Interviewer: The target is a DUF2513 domain-containing protein from Pseudomonadaceae, and the binder is a nanobody.

Target sequence: MRRDMELIRVIMLKLEDWDKSPSSIISSPDIGEDFPIEGFTPEQVEYHYKLIVDKGWIDTGGFPVRFGYFYFRALTDEGHDFVDSVRDEEVWAMTRDGAKKAGTFTLDLLGQLAKGFAKKQIEKHTGIEL

Starting nanobody: QVQLQESGGGLVQAGGSLRLSCTTSGLTSRIATVSWFRQAPGEEREFVGAIFRKDGITDYADSVKGRFTISRDNAKNTFYLQMNSLKTEDTAVYYCAALVYSADNRFESKEYWGQGTQVTVSS

The two are predicted to dock like this:
């Protein structure tokens, strides 16, 4: 199954936006059926959720991630960094374009591009070199 | 609002078997998942296995798959961890934990933990 960078972004934005207590855990034995995302198959959602967990962008509350299972306590610092960068549509557009020009992407590359473009946006608006 | 008590730990020889119990009380109708974890001295707590209350699906860590089985007795509000073909590496304090749904969200849960029971596997 091919990686889809739009799906990575959509999942991460939905996770940040979840109205829950920080200490509680969201759990499901079938993420693809229980958390459908318009325009994507259940199998695509399951696969990309596992990629996100394996990258270390979410805290599962100590439960191991098995294919199709969903556990979510909170975003990690790295997960928050990604979402904070790509919530801005201009940063996302640059990130997506940069990944397309590279010809392939990994979550590492996507995260590094998002961070780099977010940093440039901050430098542009504040005049502070980071 | 859920209490958990482990029992059944003890000393057993390698190759032997032991059954742990996790007795639950309180608002047990909201239990979503019961899980077993273990912690050996100087190590991080590791996942052993889980059972989902809704459909009885079970899941296990690779290190115990095929040797350990989780089951339940609804009449007794008790969950079991059957441990077969025990190895010295299985020596740990075993904890049961429950994810308990909030009244407002069928997916949102809070963790409740037992106090643990010692399992020692001698060579």
């Amino acid at each position: 199954m091919r990686r889809d960078m739009e799906l990575i972004r959509v999942i991460m934005l939905k996770l940040e936006d979840w109205d829950k207590s920080p200490s509680s855990i969201i759990s499901s034995p079938d993420i693809g059926e229980d958390f459908p995302i318009e325009g994507f198959t259940p199998e695509q959602v399951e696969y990309h959720y596992k990629l996100i967990v394996d990258k270390g962008w979410i805290d599962t509350g100590g439960f191991p991630v098995r294919f199709g299972y969903f556990y979510f306590r909170a975003l990690t610092d790295e997960g928050h960094d990604f979402v904070d960068s790509v919530r801005d549509e201009e940063v996302w557009a640059m990130t997506r374009d940069g990944a397309k020009k590279a010809g392939t992407f990994t979550l590492d590359l996507l995260g590094q591009l998002a961070k780099g473009f977010a940093k440039k946006q901050i430098e542009k608006h504040t005049g502070i070199e980071l | 609002q859920v209490q958990l008590q482990e029992s059944g730990g003890g000393l057993v020889q390698a190759g032997g078997s032991l059954r742990l119990s996790c007795t639950t009380s309180g608002l047990t109708s909201r239990i979503a998942t019961v899980s077993w974890f273990r912690q050996a001295p100087g190590e991080e707590r590791e996942f052993v296995g889980a059972i989902f209350r809704k459909d009885g699906i079970t899941d296990y860590a690779d290190s115990v798959k095929g040797r350990f089985t989780i089951s339940r007795d609804n009449a007794k509000n008790t969950f079991y961890l059957q441990m077969n073909s025990l190895k010295t590496e299985d020596t740990a304090v075993y904890y049961c934990a429950a994810l308990v749904y909030s009244a407002d969200n069928r997916f949102e849960s809070k963790e409740y933990w037992g106090q643990g029971t010692q399992v020692t596997v001698s060579s």

Where is the site?

Designer: It spans the target's strand from Ile25 to Ser28, the helix residue Asp34, and loops bearing Lys20, Phe63 and Arg66. Numbering runs sequentially along each chain, not by an antibody scheme. All structures and outcomes here are computed, with no experimental check.

Interviewer: Each round changes the working design, the best nanobody so far. Take S109V in CDR3, where serine makes a backbone hydrogen bond to the target's Ile25.

Designer: Predicted binding is essentially unchanged, so serine stays. Valine keeps the bond and packs against Ile25 and Ser27, but contacts lost elsewhere may offset that.

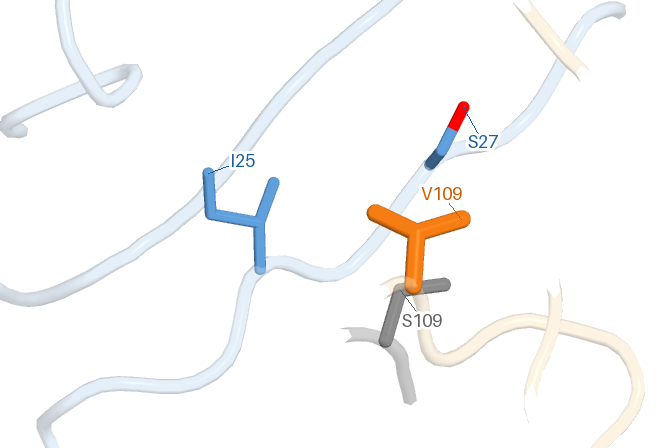
S109V beside the target's Ile25 and Ser27, with the old side chain gray, the new one orange and target residues blue. The close-ups each come from a single predicted structure, whose polar contacts are dashed; a bond that most other predictions lack is treated as absent in the text.

Interviewer: What about I57M with E111Q? In CDR2, Ile57 grazes the target's Tyr69; in CDR3, Glu111 rests on its Ile25.

Designer: Predicted affinity increases greatly, and both swaps enter the working design. Met57 finds no steady partner, while Gln111 still rests on Ile25. Shedding a charge beside a hydrophobic residue may help, but neither swap is isolated.

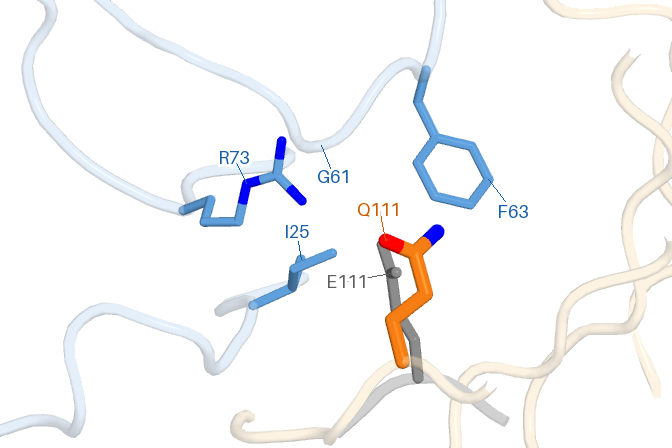
E111Q with the target's Ile25, Gly61, Phe63 and Arg73.

Interviewer: Next come D59E and F107T. Asp59 in CDR2 forms a salt bridge with the target's Arg66. Phe107 in CDR3 bonds backbone to backbone with its Ser27 and packs against Asp34 and Phe35.

Designer: The pair is expected to reduce affinity and is dropped. Glu59 keeps the bridge and reaches the target's Phe67. Thr107 retains only the backbone bond, so lost ring packing is a plausible cause, though the swaps come together.

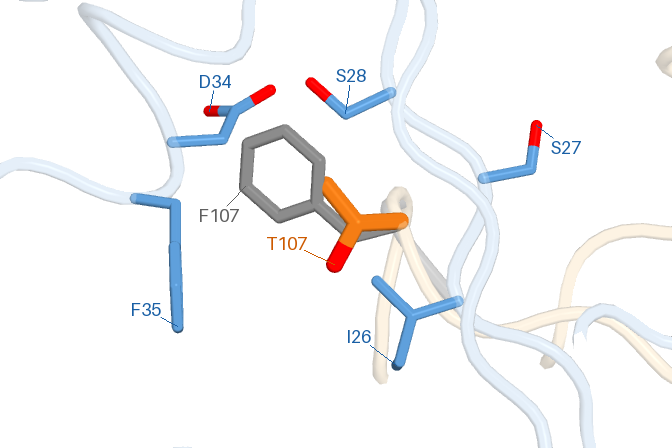
F107T with the target's Ser27, Asp34 and Phe35.

Interviewer: And F107W alone, replacing that ring against Asp34 and Phe35?

Designer: Predicted affinity decreases, so phenylalanine stays. Tryptophan keeps those contacts and adds the target's Ser28. The contacts don't explain the decline; perhaps the larger ring fits less comfortably.

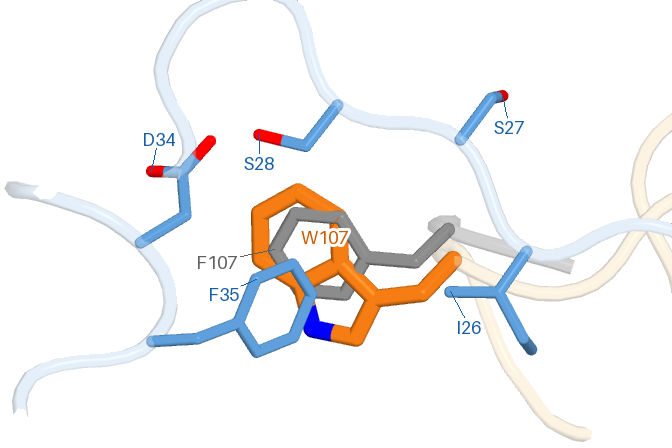
F107W with the target's Ser28, Asp34 and Phe35.

Interviewer: Consider L99K with E108M, both in CDR3. Leu99 touches the target's Ile25, Phe63 and Tyr71. Glu108 hydrogen-bonds to its Ser24 and lies against Ile26.

Designer: Predicted binding is sharply reduced, and both are discarded. The nanobody has no reliable placement, so new contacts can't be read. Putting a charge into a hydrophobic patch could be costly, as could removing glutamate's hydrogen bond.

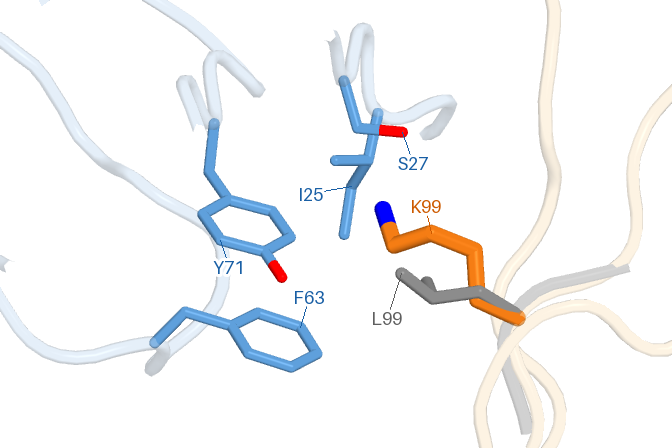
L99K, laid onto the earlier design's pose, with the target's Ile25, Phe63 and Tyr71.

Interviewer: How about E108Y with S109M? The old residues bond to the target's Ser24 and Ile25 backbone, respectively.

Designer: These are expected to reduce affinity greatly, and neither is kept. Tyr108 lies against the target's Lys20 and Ile26 but loses the Ser24 bond. Met109 keeps its backbone bond and packs on Ile25 and Ser27. The extra packing may not repay the polar loss.

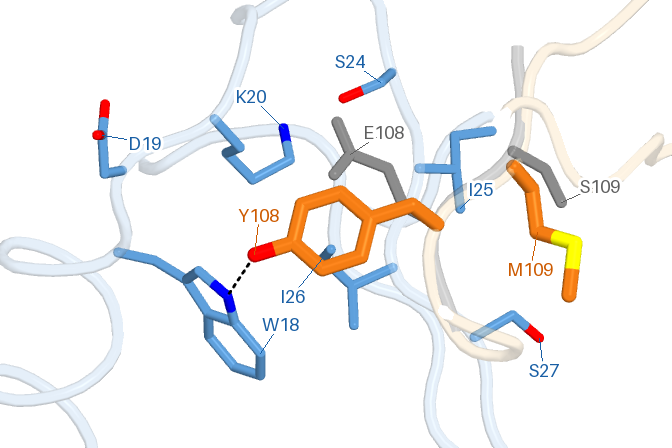
E108Y and S109M with the target's Lys20, Ser24, Ile25, Ile26 and Ser27.

Interviewer: Now T33Y and F52Y. Thr33 in CDR1 only brushes the target's Phe63, and Phe52 in CDR2 leans on its Tyr69.

Designer: Predicted affinity decreases steeply, leaving the working design as it is. Tyr33 packs against Phe63 and Tyr71, but Tyr52 has no lasting contact. The added bulk at 33 or the hydroxyl at 52 might disturb the fit.

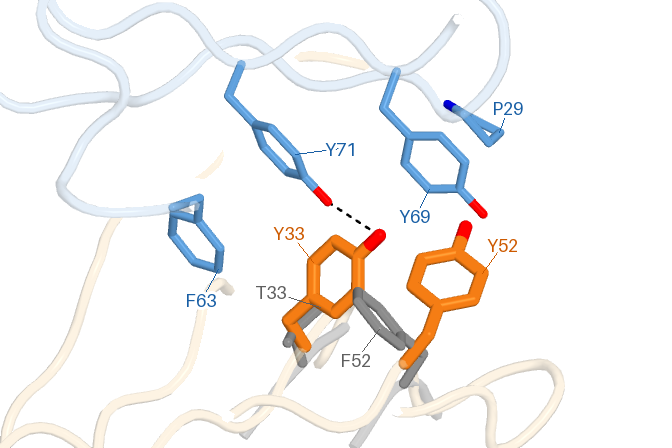
T33Y and F52Y with the target's Phe63, Tyr69 and Tyr71.

Interviewer: What does S109F do, where serine offers just its backbone bond to Ile25?

Designer: Predicted binding is improved, and Phe109 joins the working design. The bond persists and the ring lies on the target's Ser27. The neighbouring Glu108 also regains contact with the target's Lys20 and a bond to its Ser21 backbone, so the ring may help seat CDR3 along the strand.

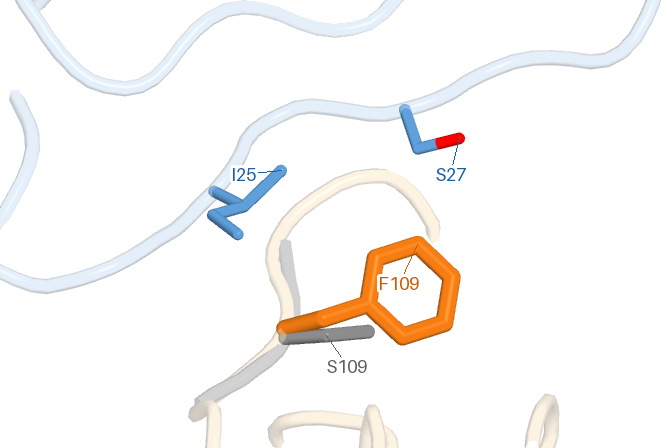
S109F with the target's Ile25 and Ser27.

Interviewer: Then F109I, replacing the ring on Ser27?

Designer: A large decrease in affinity is predicted, with no dependable binding pose, so Phe109 stays. Branching near the backbone can't be the whole explanation, since valine is tolerated in place of serine.

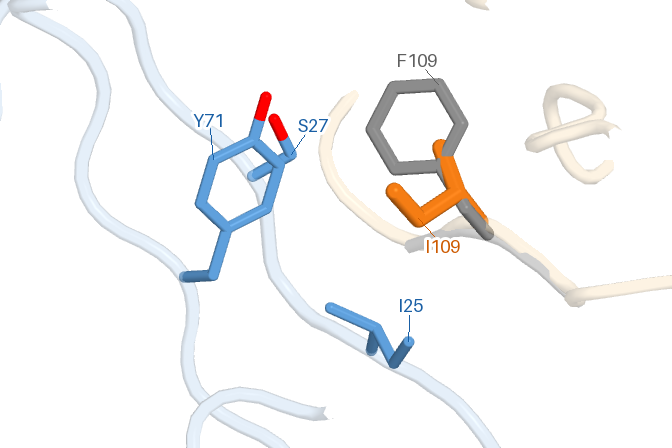
F109I with the target's Ile25, Ser27 and Tyr71.

Interviewer: And F109L, at that same Ser27 contact?

Designer: Leucine is expected to reduce affinity and isn't adopted. It keeps the backbone bond and the Ser27 contact, but the nanobody's Phe107 loses the target's Ser28. A flat ring may support this stretch better than an aliphatic chain.

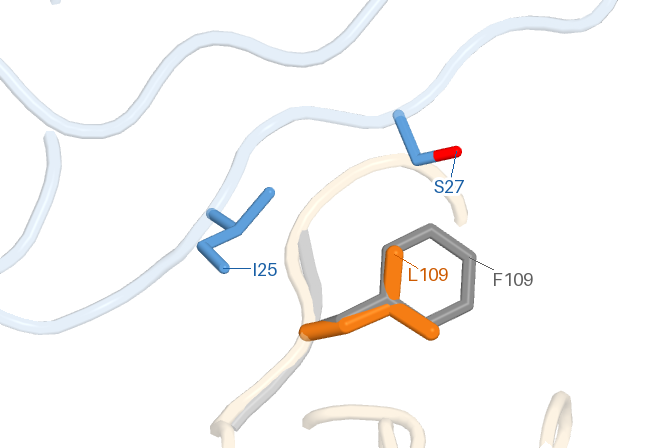
F109L with the target's Ile25 and Ser27.

Interviewer: Take F107E. Phe107 currently packs against the target's Ser28, Asp34 and Phe35.

Designer: Here predicted binding is greatly reduced, and the swap is rejected. Glutamate keeps the backbone bond to Ser27, but gives up Ser28 and Phe35 and brings a negative charge near Asp34. Lost packing and repulsion probably both contribute.

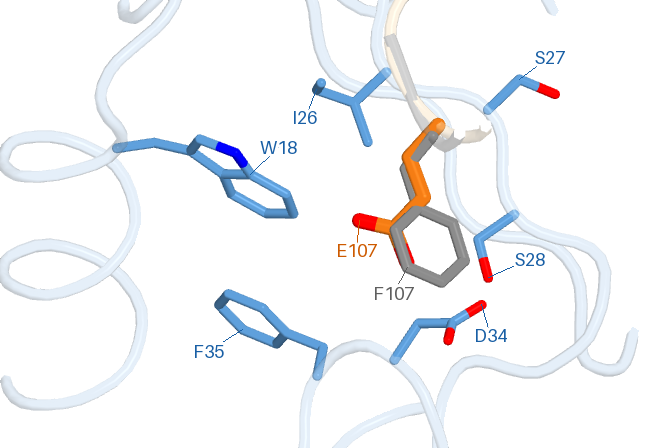
F107E with the target's Ser28, Asp34 and Phe35.

Interviewer: What about T33I with M57I? Thr33 skims the target's Phe63, and Met57 has no steady partner.

Designer: Predicted affinity holds about level, so neither is taken. Ile33 merely grazes Phe63 and Tyr71, and Ile57 makes no stable contact. Undoing I57M at no apparent cost hints that E111Q drives the earlier gain, although T33I clouds the comparison.

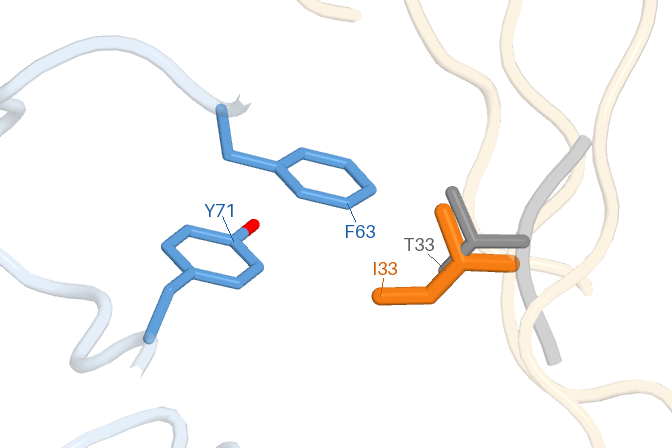
T33I with the target's Phe63 and Tyr71.

Interviewer: Suppose T33I comes with Y101R. Thr33 still skims Phe63, and Tyr101 in CDR3 has no regular contact with the target.

Designer: That combination is expected to enhance affinity, and the working design takes both. Ile33 again grazes Phe63 and Tyr71, Arg101 has no steady partner, and the nanobody's Met57 now packs on the target's Tyr69. The effect may be indirect, and neither swap can be credited alone.

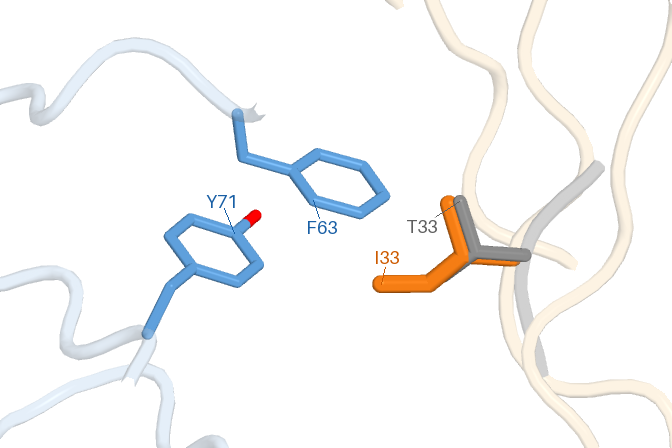
T33I with the target's Phe63 and Tyr71.

Interviewer: How does Q111I fare, where glutamine rests on the target's Ile25?

Designer: Predicted affinity decreases, so glutamine remains. Isoleucine touches both Ile25 and Phe63, and the contacts alone don't account for the drop. With the target's Arg73 nearby, a polar tip may suit this spot.

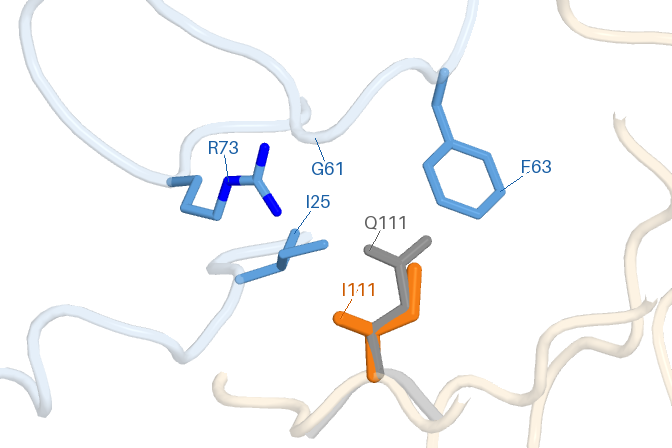
Q111I with the target's Ile25, Phe63 and Arg73.

Interviewer: And F107K, replacing the ring against Ser28, Asp34 and Phe35?

Designer: It is expected to reduce affinity substantially and is set aside. Lysine forms a salt bridge with Asp34 but loses Ser28 and Phe35, and the nanobody's Tyr60 loses its backbone bond to the target's Arg66. Since both charges fare poorly here, ring packing seems to matter more than charge pairing.

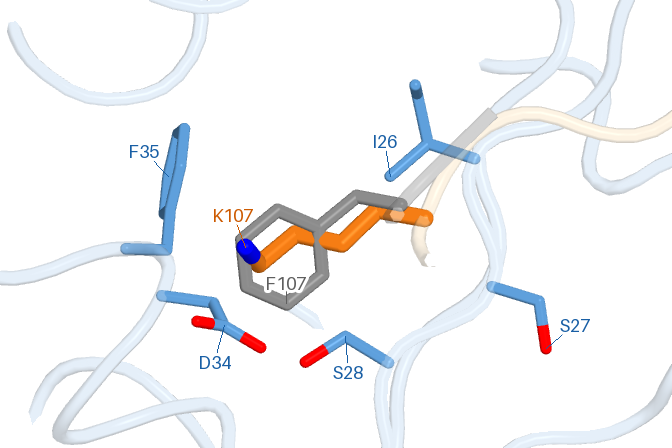
F107K with the target's Ser28, Asp34 and Phe35.

Interviewer: Now S35R with D59L. Ser35 in CDR1 touches the target's Phe63, and Asp59 pairs with its Arg66.

Designer: Predicted binding is much reduced; neither carries forward. Arg35 keeps Phe63 and bonds to the target's Gly61 backbone. Leu59 lies against its Phe67 and Tyr69, but the Arg66 bridge disappears, along with Tyr60's bond. Losing that anchor is a likely cost, though arginine's bulk could contribute.

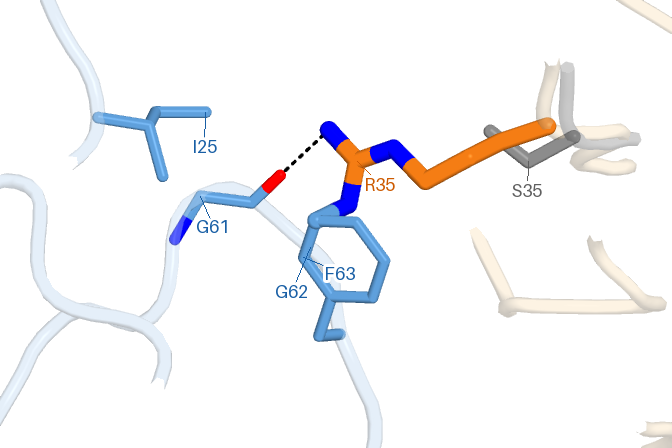
S35R with the target's Gly61, Gly62 and Phe63.

Interviewer: What of E108Q with F109A? Glu108 bonds to the target's Ser21 and Ser24 and touches Lys20 and Ile26, while Phe109 covers its Ser27.

Designer: Predicted affinity decreases markedly, so both are dropped. Gln108 keeps Ile26 but trades the serine bonds for one to the target's Asp19 backbone. Ala109 retains only its backbone bond. Contacts shift elsewhere too, suggesting a changed fit for which either swap could be responsible.

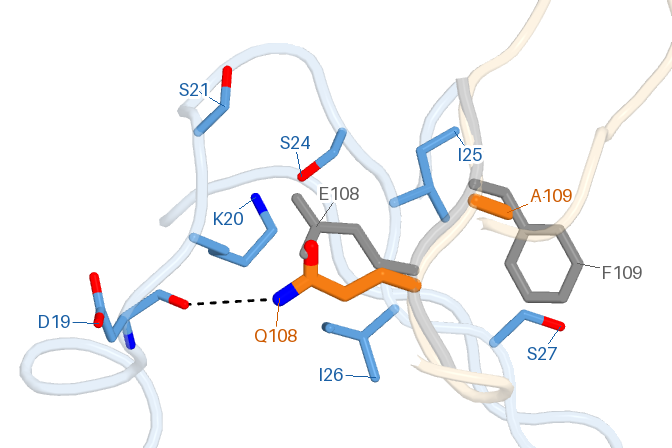
E108Q and F109A with the target's Asp19, Lys20, Ser21, Ser24, Ile26 and Ser27.

Interviewer: And S35L with Q111E, where serine touches the target's Phe63 and glutamine its Ile25?

Designer: Together they are expected to reduce affinity considerably, and neither is kept. Both contacts persist, and Glu111 even gains a salt bridge with the target's Arg73. However, the nanobody's Phe47 loses Phe63 and its Phe107 loses Ser28. Leucine may crowd the interface, or the restored charge may be unwelcome.

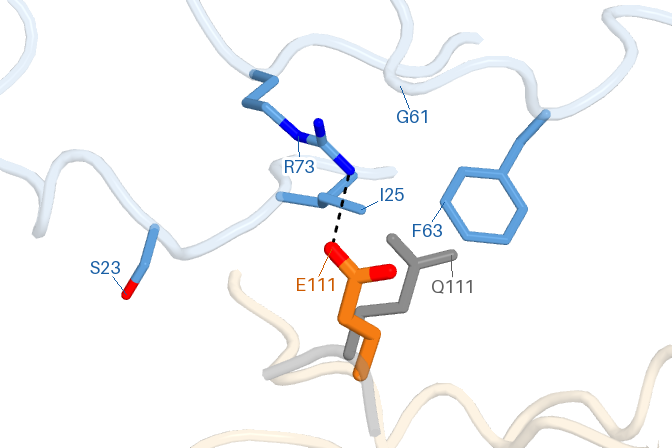
Q111E with the target's Ile25, Phe63 and Arg73.

Interviewer: Which design is best overall?

Designer: The one carrying T33I, I57M, Y101R, S109F and E111Q. Its predicted binding is greatly improved over the start, and its interface is modelled with confidence.

Final nanobody: QVQLQESGGGLVQAGGSLRLSCTTSGLTSRIAIVSWFRQAPGEEREFVGAIFRKDGMTDYADSVKGRFTISRDNAKNTFYLQMNSLKTEDTAVYYCAALVRSADNRFEFKQYWGQGTQVTVSS

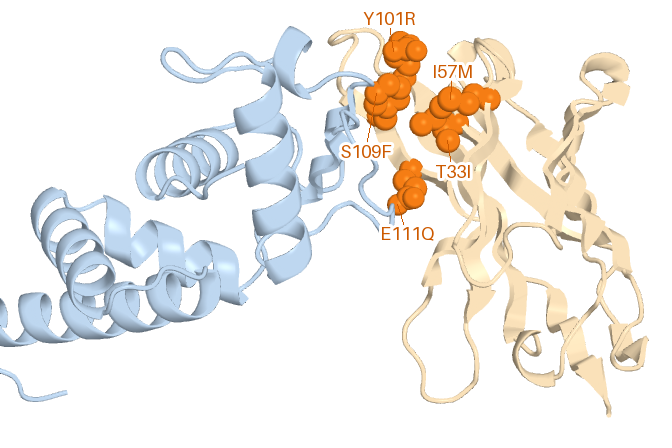
The whole final complex, with the target pale blue, the binder pale orange and side chains that differ from the start as orange spheres.

Interviewer: So what does this target want from a binder?

Designer: The predictions favor a CDR3 that pairs with the target's strand, through backbone bonds from binder position 107 to Ser27 and from 109 to Ile25. Phenylalanine does best at both, covering the target's Ser28, Asp34 and Phe35 from 107 and Ser27 from 109. Between them, glutamate at 108 supplies hydrogen bonds to the target's Ser21 and Ser24. At 111, neutral, polar glutamine is preferred.

They also favor keeping the binder's hydrophobic Leu99 and framework Phe47 against the target's Phe63, with a small Ser35 alongside, plus Phe52 against Tyr69 and acidic Asp59 paired with Arg66. That evidence is softer, coming from modelled contacts and paired swaps. The binder's Ile33 and Arg101 help as a pair, for no clear reason.

What they disfavor is a charge or a larger ring at 107, aliphatic replacements for the ring at 109, and isoleucine at 111. An added contact, even a salt bridge, does not by itself improve predicted binding, so the existing packing and hydrogen bonds are worth protecting first.